# Exploring a minibinder for a fungal peptidase S26 protein

The starting design was a 74-residue minibinder with two helices and three strands. Its target was a peptidase S26 domain-containing protein from Agaricales, possibly just one domain of it. All structures and outcomes here were computed, and none was tested experimentally.

Target: MGLVLTLKVANFAIAVHLFATYVGRPSHMSGPSMLPTLADSGEMVIEEFLTYRFFPEKLQRGDLITVESPIERGRVICKRLIGLPGDIVCVDPTGQMAPSTEHVIIPKGHIWISGDNAAASRDSRMYGPVPMGLIRGRLYARIWPPTAFTIFRNPTTFLE

Starting design: MSYNISPETLKKVLRIKKLFAEVMKELGRQKLSVYKDGYMFLIVFNKDDGGKNSTTYEAPLEKAEKAVEIIKNQ

Computed backbone of the complex, before any changes:
């Protein structure tokens, strides 16, 4: 009797681990770079890995994504996906780090990322296009605090 | 082969980007715009949630000015 319960608990723990490794997991968000979209501390989100891992063509401009930092080894950052391969993007729309008419064509296998809080974000405006191999996942929902619960959506509308 | 964009097409893209920026500033909404292969992608951040959700509007370049007008009036 005690052995059967112990095995059920162990099996459940293994299932939770596999789900959190391959499907999605809760993650703490910190830092000022995505203000006001994400608070600089105290928020928890659900990160999903399926889109990047199995359906990278379904990543959309405007998605909130997590990437391994191209400038700080071992750090994972959250930014907004701006540009996909072949896109013409403005280097710095504010004109502060580059002329607002300067543009770049995103190379194959690269993306352009930007923080929603431009003044506090180190992103593609500083270090250029980012290899897609650095993408970790996409933000699905904010689950904490409960008063700020939301599912992150980015619908595409074709205008003729 | 080439990433060449005609100077005339680039001028149209930059004009649409400027128009979109002016419209979104008037509406008090954050925005981004991207061009690829004859299409403008106009990304609008939802004002009511501080930009947590966004909508991407895709339009051919030749219809992008009308697309901006549609976004303005919604």
């Amino acid at each position: 009797m005690g052995l059967v319960l112990t095995l059920k608990v162990a099996n459940f723990a293994i299932a939770v681990h596999l789900f959190a490794t391959y499907v999605g997991r809760p993650s703490h968000m910190s830092g000022p770079s995505m203000l006001p979209t994400l608070a600089d501390s105290g928020e928890m989100v659900i990160e999903e890995f399926l889109t990047y891992r199995f359906f990278p063509e379904k990543l959309q401009r405007g998605d909130l994504i997590t990437v391994e930092s191209p400038i700080e080894r071992g750090r994972v950052i959250c930014k907004r996906l701006i540009g996909l391969p072949g896109d013409i993007v403005c280097v710095d729309p504010t004109g502060q780090m580059a002329p607002s008419t300067e543009h770049v064509i995103i190379p194959k296998g690269h993306i352009w990322i930007s923080g929603d809080n431009a003044a506090a974000s180190r992103d593609s405006r500083m270090y250029g296009p980012v290899p897609m191999g650095l993408i970790r996942g996409r933000l699905y929902a904010r689950i904490w605090p409960p008063t700020a619960f939301t599912i992150f959506r980015n619908p595409t509308t074709f205008l003729e | 082969m080439s990433y060449n964009i005609s100077p005339e097409t680039l001028k149209k893209v930059l004009r649409i980007k400027k128009l979109f920026a002016e419209v979104m500033k008037e509406l008090g909404r954050q925005k981004l715009s991207v061009y690829k292969d004859g299409y403008m992608f106009l990304i609008v951040f939802n004002k009511d949630d501080g930009g947590k959700n966004s909508t991407t509007y895709e339009a051919p370049l030749e219809k992008a000015e009308k697309a901006v007008e549609i976004i303005k009036n919604q």

The binder's first strand paired through its backbone with target Ile88, while its third ran along the target's tail from Arg153 to Leu159. Between them, binder Phe41 and Ile43 rested against target Arg61, and binder Phe45 against target Arg80.

## Isoleucine 43 to lysine

With isoleucine 43 changed to lysine, predicted affinity fell relative to the start, which remained the current lead. No reliable pose emerged, but a positive charge may be unwelcome where isoleucine had touched target Arg61.

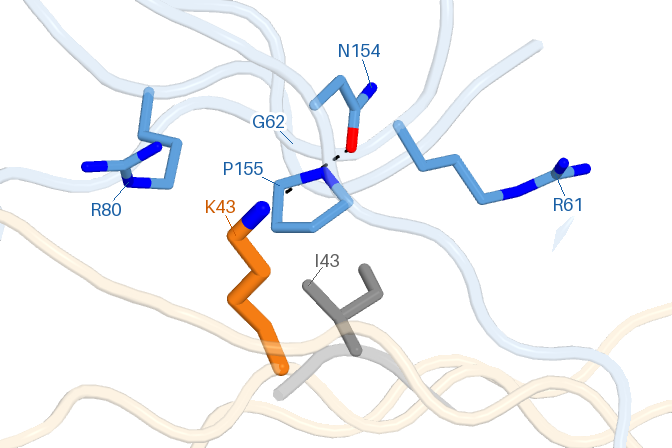
Isoleucine 43 (gray) to lysine (orange), with target residues including Arg61 and Arg80 in blue. Dashes in these pictures mark polar contacts in a single prediction; the discussion ignores those that don't recur across predictions.

## Lysine 17 to phenylalanine, tyrosine 57 to glutamine

This mutant was predicted to bind far better and became the current lead. On the binder's first helix, Lys17 had only grazed the target, whereas Phe17 settled against target Ile88, Val89 and Cys90. Binder Gln57 lost tyrosine's contact with target Leu159. Covering the hydrophobic patch plausibly drove the gain, though neither substitution was tested alone.

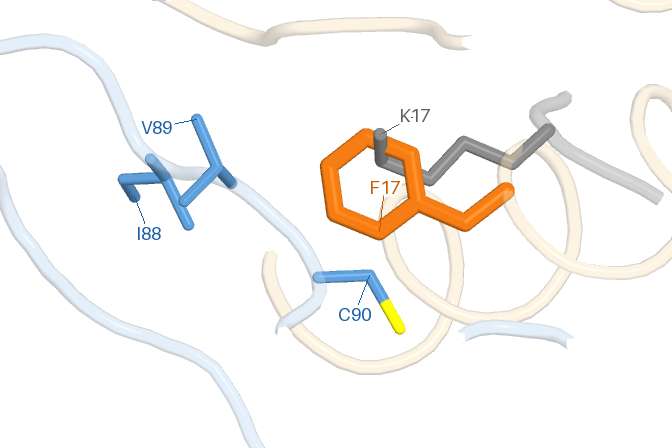
Lysine 17 to phenylalanine, beside target Ile88, Val89 and Cys90.

## Arginine 29 to methionine, glycine 50 to isoleucine, lysine 52 to leucine

Given these loop substitutions, binding was expected to fall far short of the current lead's. Binder Arg29 had made a hydrogen bond to target Thr37 and a salt bridge to target Asp116, and methionine replaced neither. Binder Ile50 and Leu52 found little to hold. The pose shifted, costing the third strand hydrogen bonds.

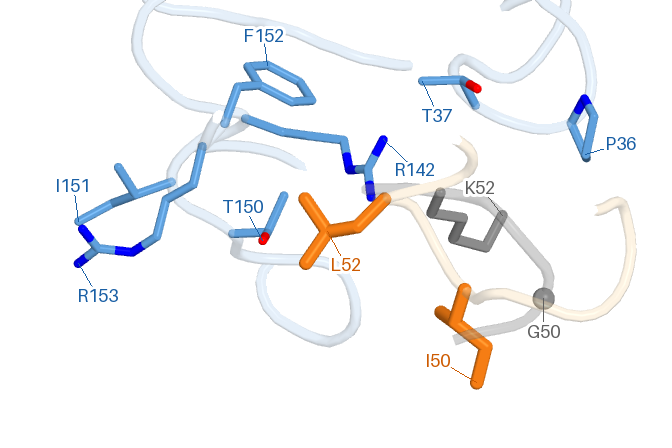
Lysine 52 to leucine and glycine 50 to isoleucine, near target Pro36, Thr37 and Phe152.

## Leucine 32 to glutamine, lysine 52 to proline, glutamine 57 to tyrosine

This combination performed better against the target in the predictions and became the current lead. Binder Gln32 kept leucine's contact with target Ile82 and added a hydrogen bond to target Ser114. Binder Pro52 replaced a loosely engaged lysine and met target Phe152, while the restored Tyr57 regained target Leu159. Any of these could have helped.

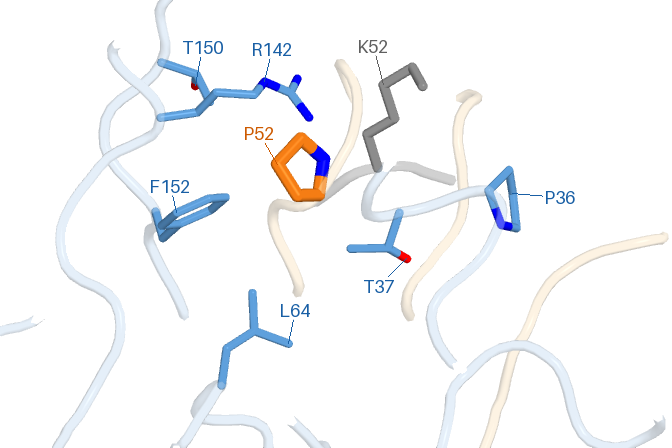
Lysine 52 to proline, near target Thr37, Arg142 and Phe152.

## Phenylalanine 45 to tyrosine, tyrosine 57 to leucine

For this pair, computed affinity stayed level, so the lead was kept. Either ring at binder position 45 lay against target Arg80 and Asp116. Leu57 gave up target Leu159, but binder Lys66 and Ile70 reached it, perhaps compensating.

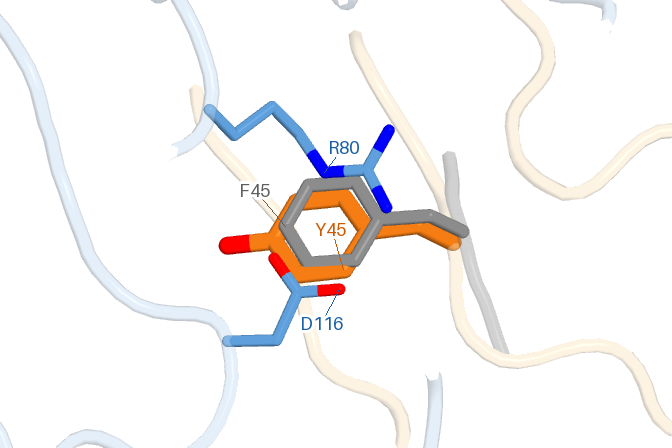
Phenylalanine 45 to tyrosine, beside target Arg80 and Asp116.

## Lysine 18 to leucine, phenylalanine 41 to asparagine, lysine 47 to arginine

This mutant was predicted to bind about as well as the current lead and was set aside. Binder Asn41 still touched target Arg61, suggesting that a ring was dispensable there. Positions 18 and 47 made little or no contact before or after.

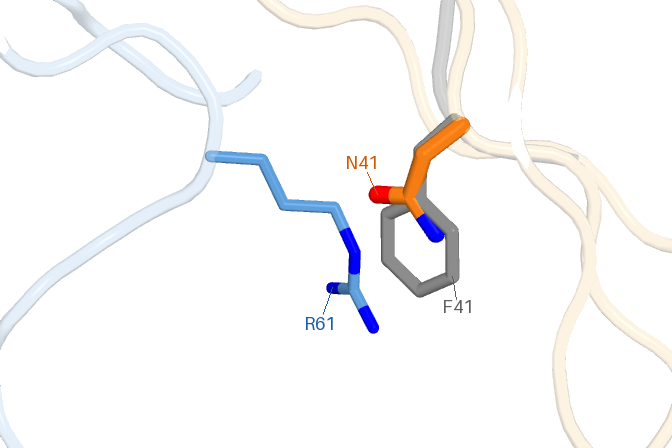
Phenylalanine 41 to asparagine, beside target Arg61.

## Lysine 36 to leucine, serine 54 to isoleucine, threonine 56 to leucine

With these substitutions, binding was expected to trail the current lead's by a wide margin, and the pose was uncertain. Binder Lys36 had hydrogen bonded to the backbone of target Pro85, binder Ser54 to target Gly62, Arg80 and Asn154, and binder Thr56 to the backbone of target Arg61. Hydrocarbon side chains cannot form such bonds, a likely reason for the drop.

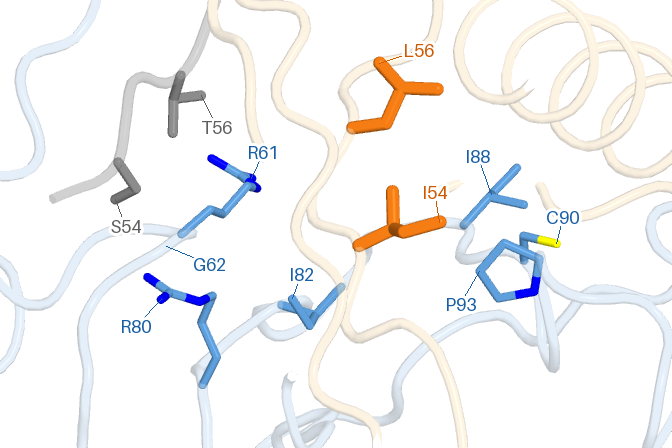
Serine 54 to isoleucine and threonine 56 to leucine, laid onto the earlier pose, with target Arg61, Gly62 and Arg80.

## Tyrosine 39 to lysine, proline 52 to leucine, glutamate 58 to valine

In modelled binding, this mutant performed on par with the current lead, which stayed. Binder positions 39 and 52 lost touch with target Phe158 and Phe152, respectively. Val58 preserved the backbone bonds to target Thr157 and Leu159, which apparently did not need glutamate's side chain.

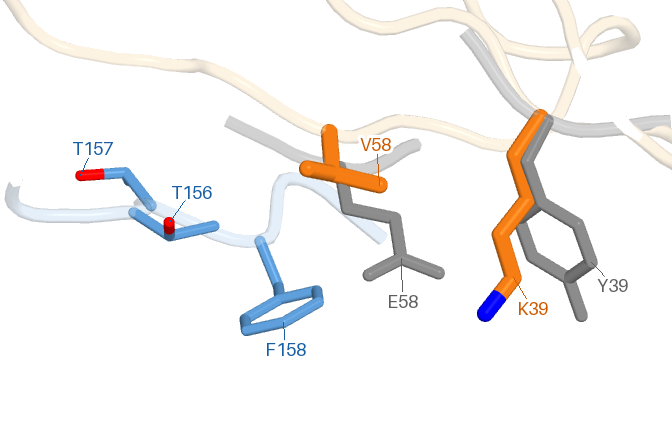
Glutamate 58 to valine and tyrosine 39 to lysine, near target Thr156, Thr157 and Phe158.

## Threonine 55 to valine

Predicted affinity held steady with valine at position 55, leaving the lead unchanged. Both side chains merely brushed target Pro155 and Thr157, so the hydroxyl probably contributed little.

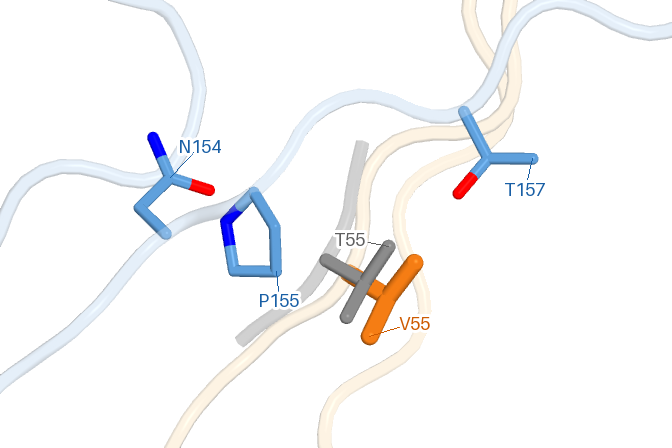
Threonine 55 to valine, near target Asn154, Pro155 and Thr157.

## Phenylalanine 17 to methionine

The methionine mutant was predicted to bind better and became the current lead. Of the ring's contacts, Met17 kept only target Cys90, but binder Leu10 now reached target Ile88, and binder Leu14 reached target Cys90. The flexible side chain may have let its helix neighbours fit more snugly.

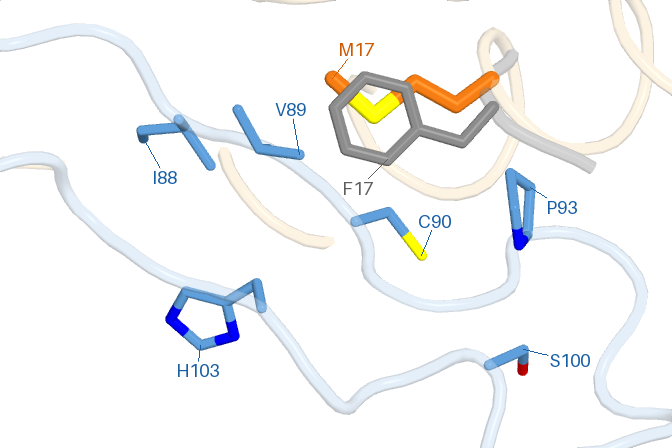
Phenylalanine 17 to methionine, near target Ile88, Val89 and Cys90.

## Tyrosine 3 to tryptophan

Given tryptophan at position 3, the mutant was expected to equal the current lead in binding, and it was not kept. Tyrosine's contact with target Ile105 disappeared without replacement, suggesting that it mattered little.

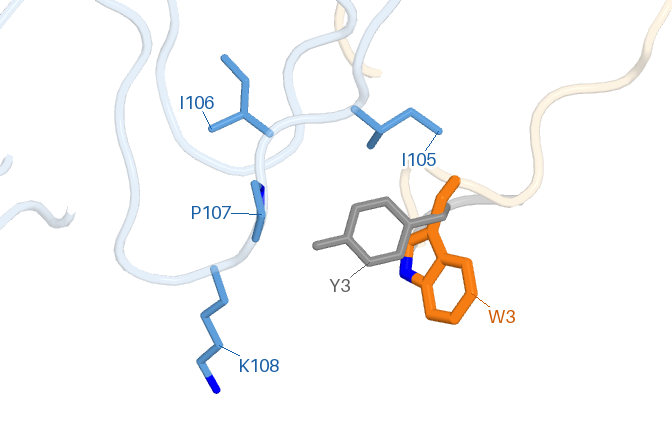
Tyrosine 3 to tryptophan, near target Ile105 through Lys108.

## Leucine 14 to aspartate, lysine 47 to serine

This pair performed worse than the current lead in predicted binding. Binder Asp14 traded leucine's contacts with target Cys90 and Thr101 for His103, and binder Ser47 loosened the contact with target Pro36. Other helix contacts also vanished, so a charge may have disturbed the hydrophobic cluster.

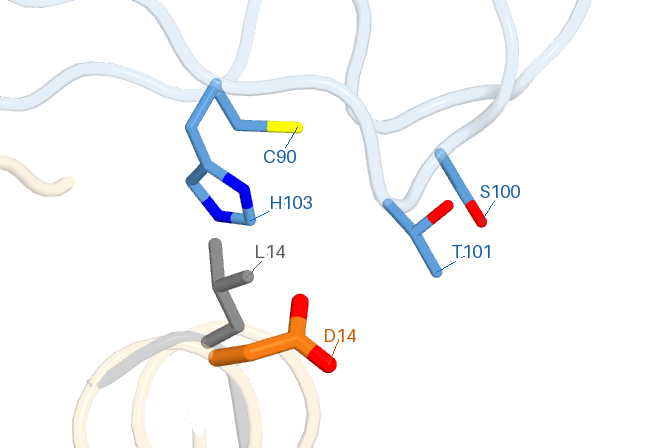
Leucine 14 to aspartate, near target Cys90, Thr101 and His103.

## Glutamine 30 to arginine, serine 33 to asparagine, tyrosine 35 to aspartate

With these first-strand substitutions, computed affinity fell sharply, and no dependable pose was found. Binder Gln30 had bonded to the backbone of target Asp116. Binder Tyr35 had paired with and leaned on target Ile88, which Ser33 only skimmed. Aspartate suits both strands and hydrophobic neighbours poorly, though its share of the loss is unknown.

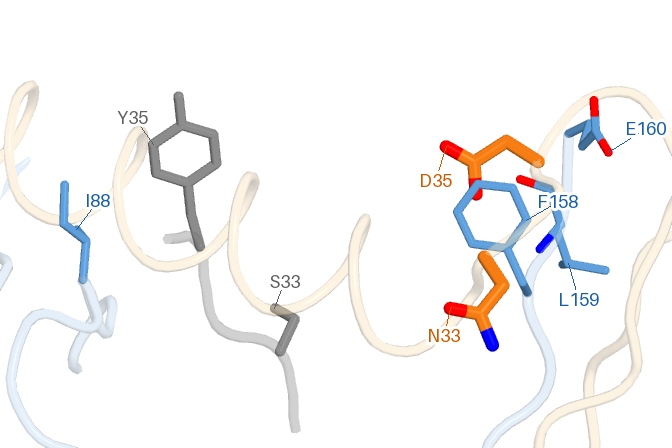
Tyrosine 35 to aspartate and serine 33 to asparagine, laid onto the earlier pose, with target Ile88 and Phe158.

## Methionine 17 to phenylalanine, glutamine 32 to alanine

This mutant was modelled as binding about equally and did not replace the lead. Binder Phe17 recovered target Ile88 and Val89, while binder Leu10 and Leu14 lost their added contacts. Ala32 still touched target Ile82, and binder Ser33 gained a backbone bond to target Cys90, possibly offsetting the loss of methionine.

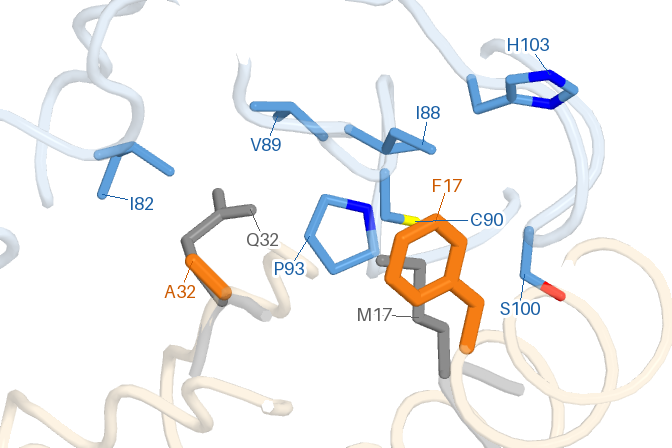
Methionine 17 to phenylalanine and glutamine 32 to alanine, near target Ile82, Ile88 and Cys90.

## Leucine 10 to serine, threonine 55 to glutamate

Given this pair, binding was expected to fall short of the current lead's. Binder Ser10 lost leucine's hold on target Ile88 and His103, while Glu55 made firmer contact with target Pro155. Lost hydrophobic packing seems the likelier cause, although it was not isolated.

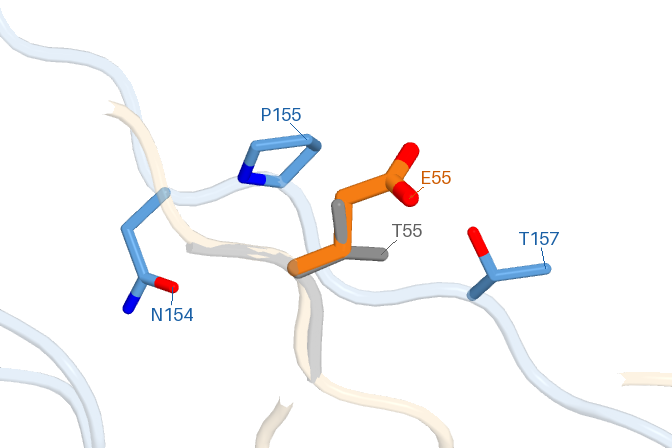
Threonine 55 to glutamate, near target Asn154, Pro155 and Thr157.

## Lysine 36 to histidine, phenylalanine 41 to aspartate, lysine 47 to tryptophan

Against the target, this mutant was predicted to perform far worse than the current lead. Binder His36 bonded to target Asp87 instead of Pro85, Asp41 lost target Arg61 despite their opposite charges, and Trp47 lost target Pro36. The pose also moved, making blame hard to assign.

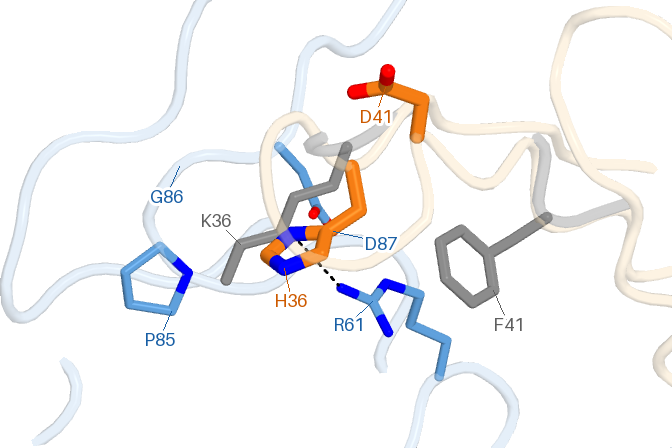
Lysine 36 to histidine and phenylalanine 41 to aspartate, near target Arg61, Pro85 and Asp87.

## The final design

The best design came from the phenylalanine 17 to methionine step and was predicted to bind far better than the start. Its net substitutions were lysine 17 to methionine, leucine 32 to glutamine and lysine 52 to proline.

Final design: MSYNISPETLKKVLRIMKLFAEVMKELGRQKQSVYKDGYMFLIVFNKDDGGPNSTTYEAPLEKAEKAVEIIKNQ

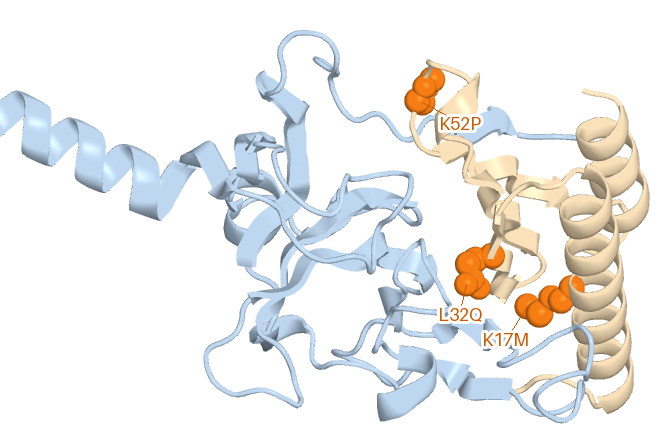
The final complex, with the target pale blue, the binder pale orange and side chains that differ from the start as orange spheres.

## What this target wants

The predictions favor keeping both strand pairings: binder Tyr35 with target Ile88, and binder positions 56 and 58 with the target's tail. They also favor a hydrophobic helix face over target Ile88 and Cys90, with leucines at binder positions 10 and 14 and methionine, or else phenylalanine, at 17. Binder position 43 appears to suit a hydrophobic side chain, and 45 accepted either phenylalanine or tyrosine. Hydrogen-bonding side chains look worth keeping at binder positions 30, 36, 54 and 56, though that evidence came from combined substitutions.

Binder positions 3, 32 and 55, and the side chain at 58, tolerated some variation. The predictions argue against lysine at 43 and, less directly, against polar residues at 10 and 14, aspartate at 35, and bulky hydrophobic replacements for Ser54 and Thr56.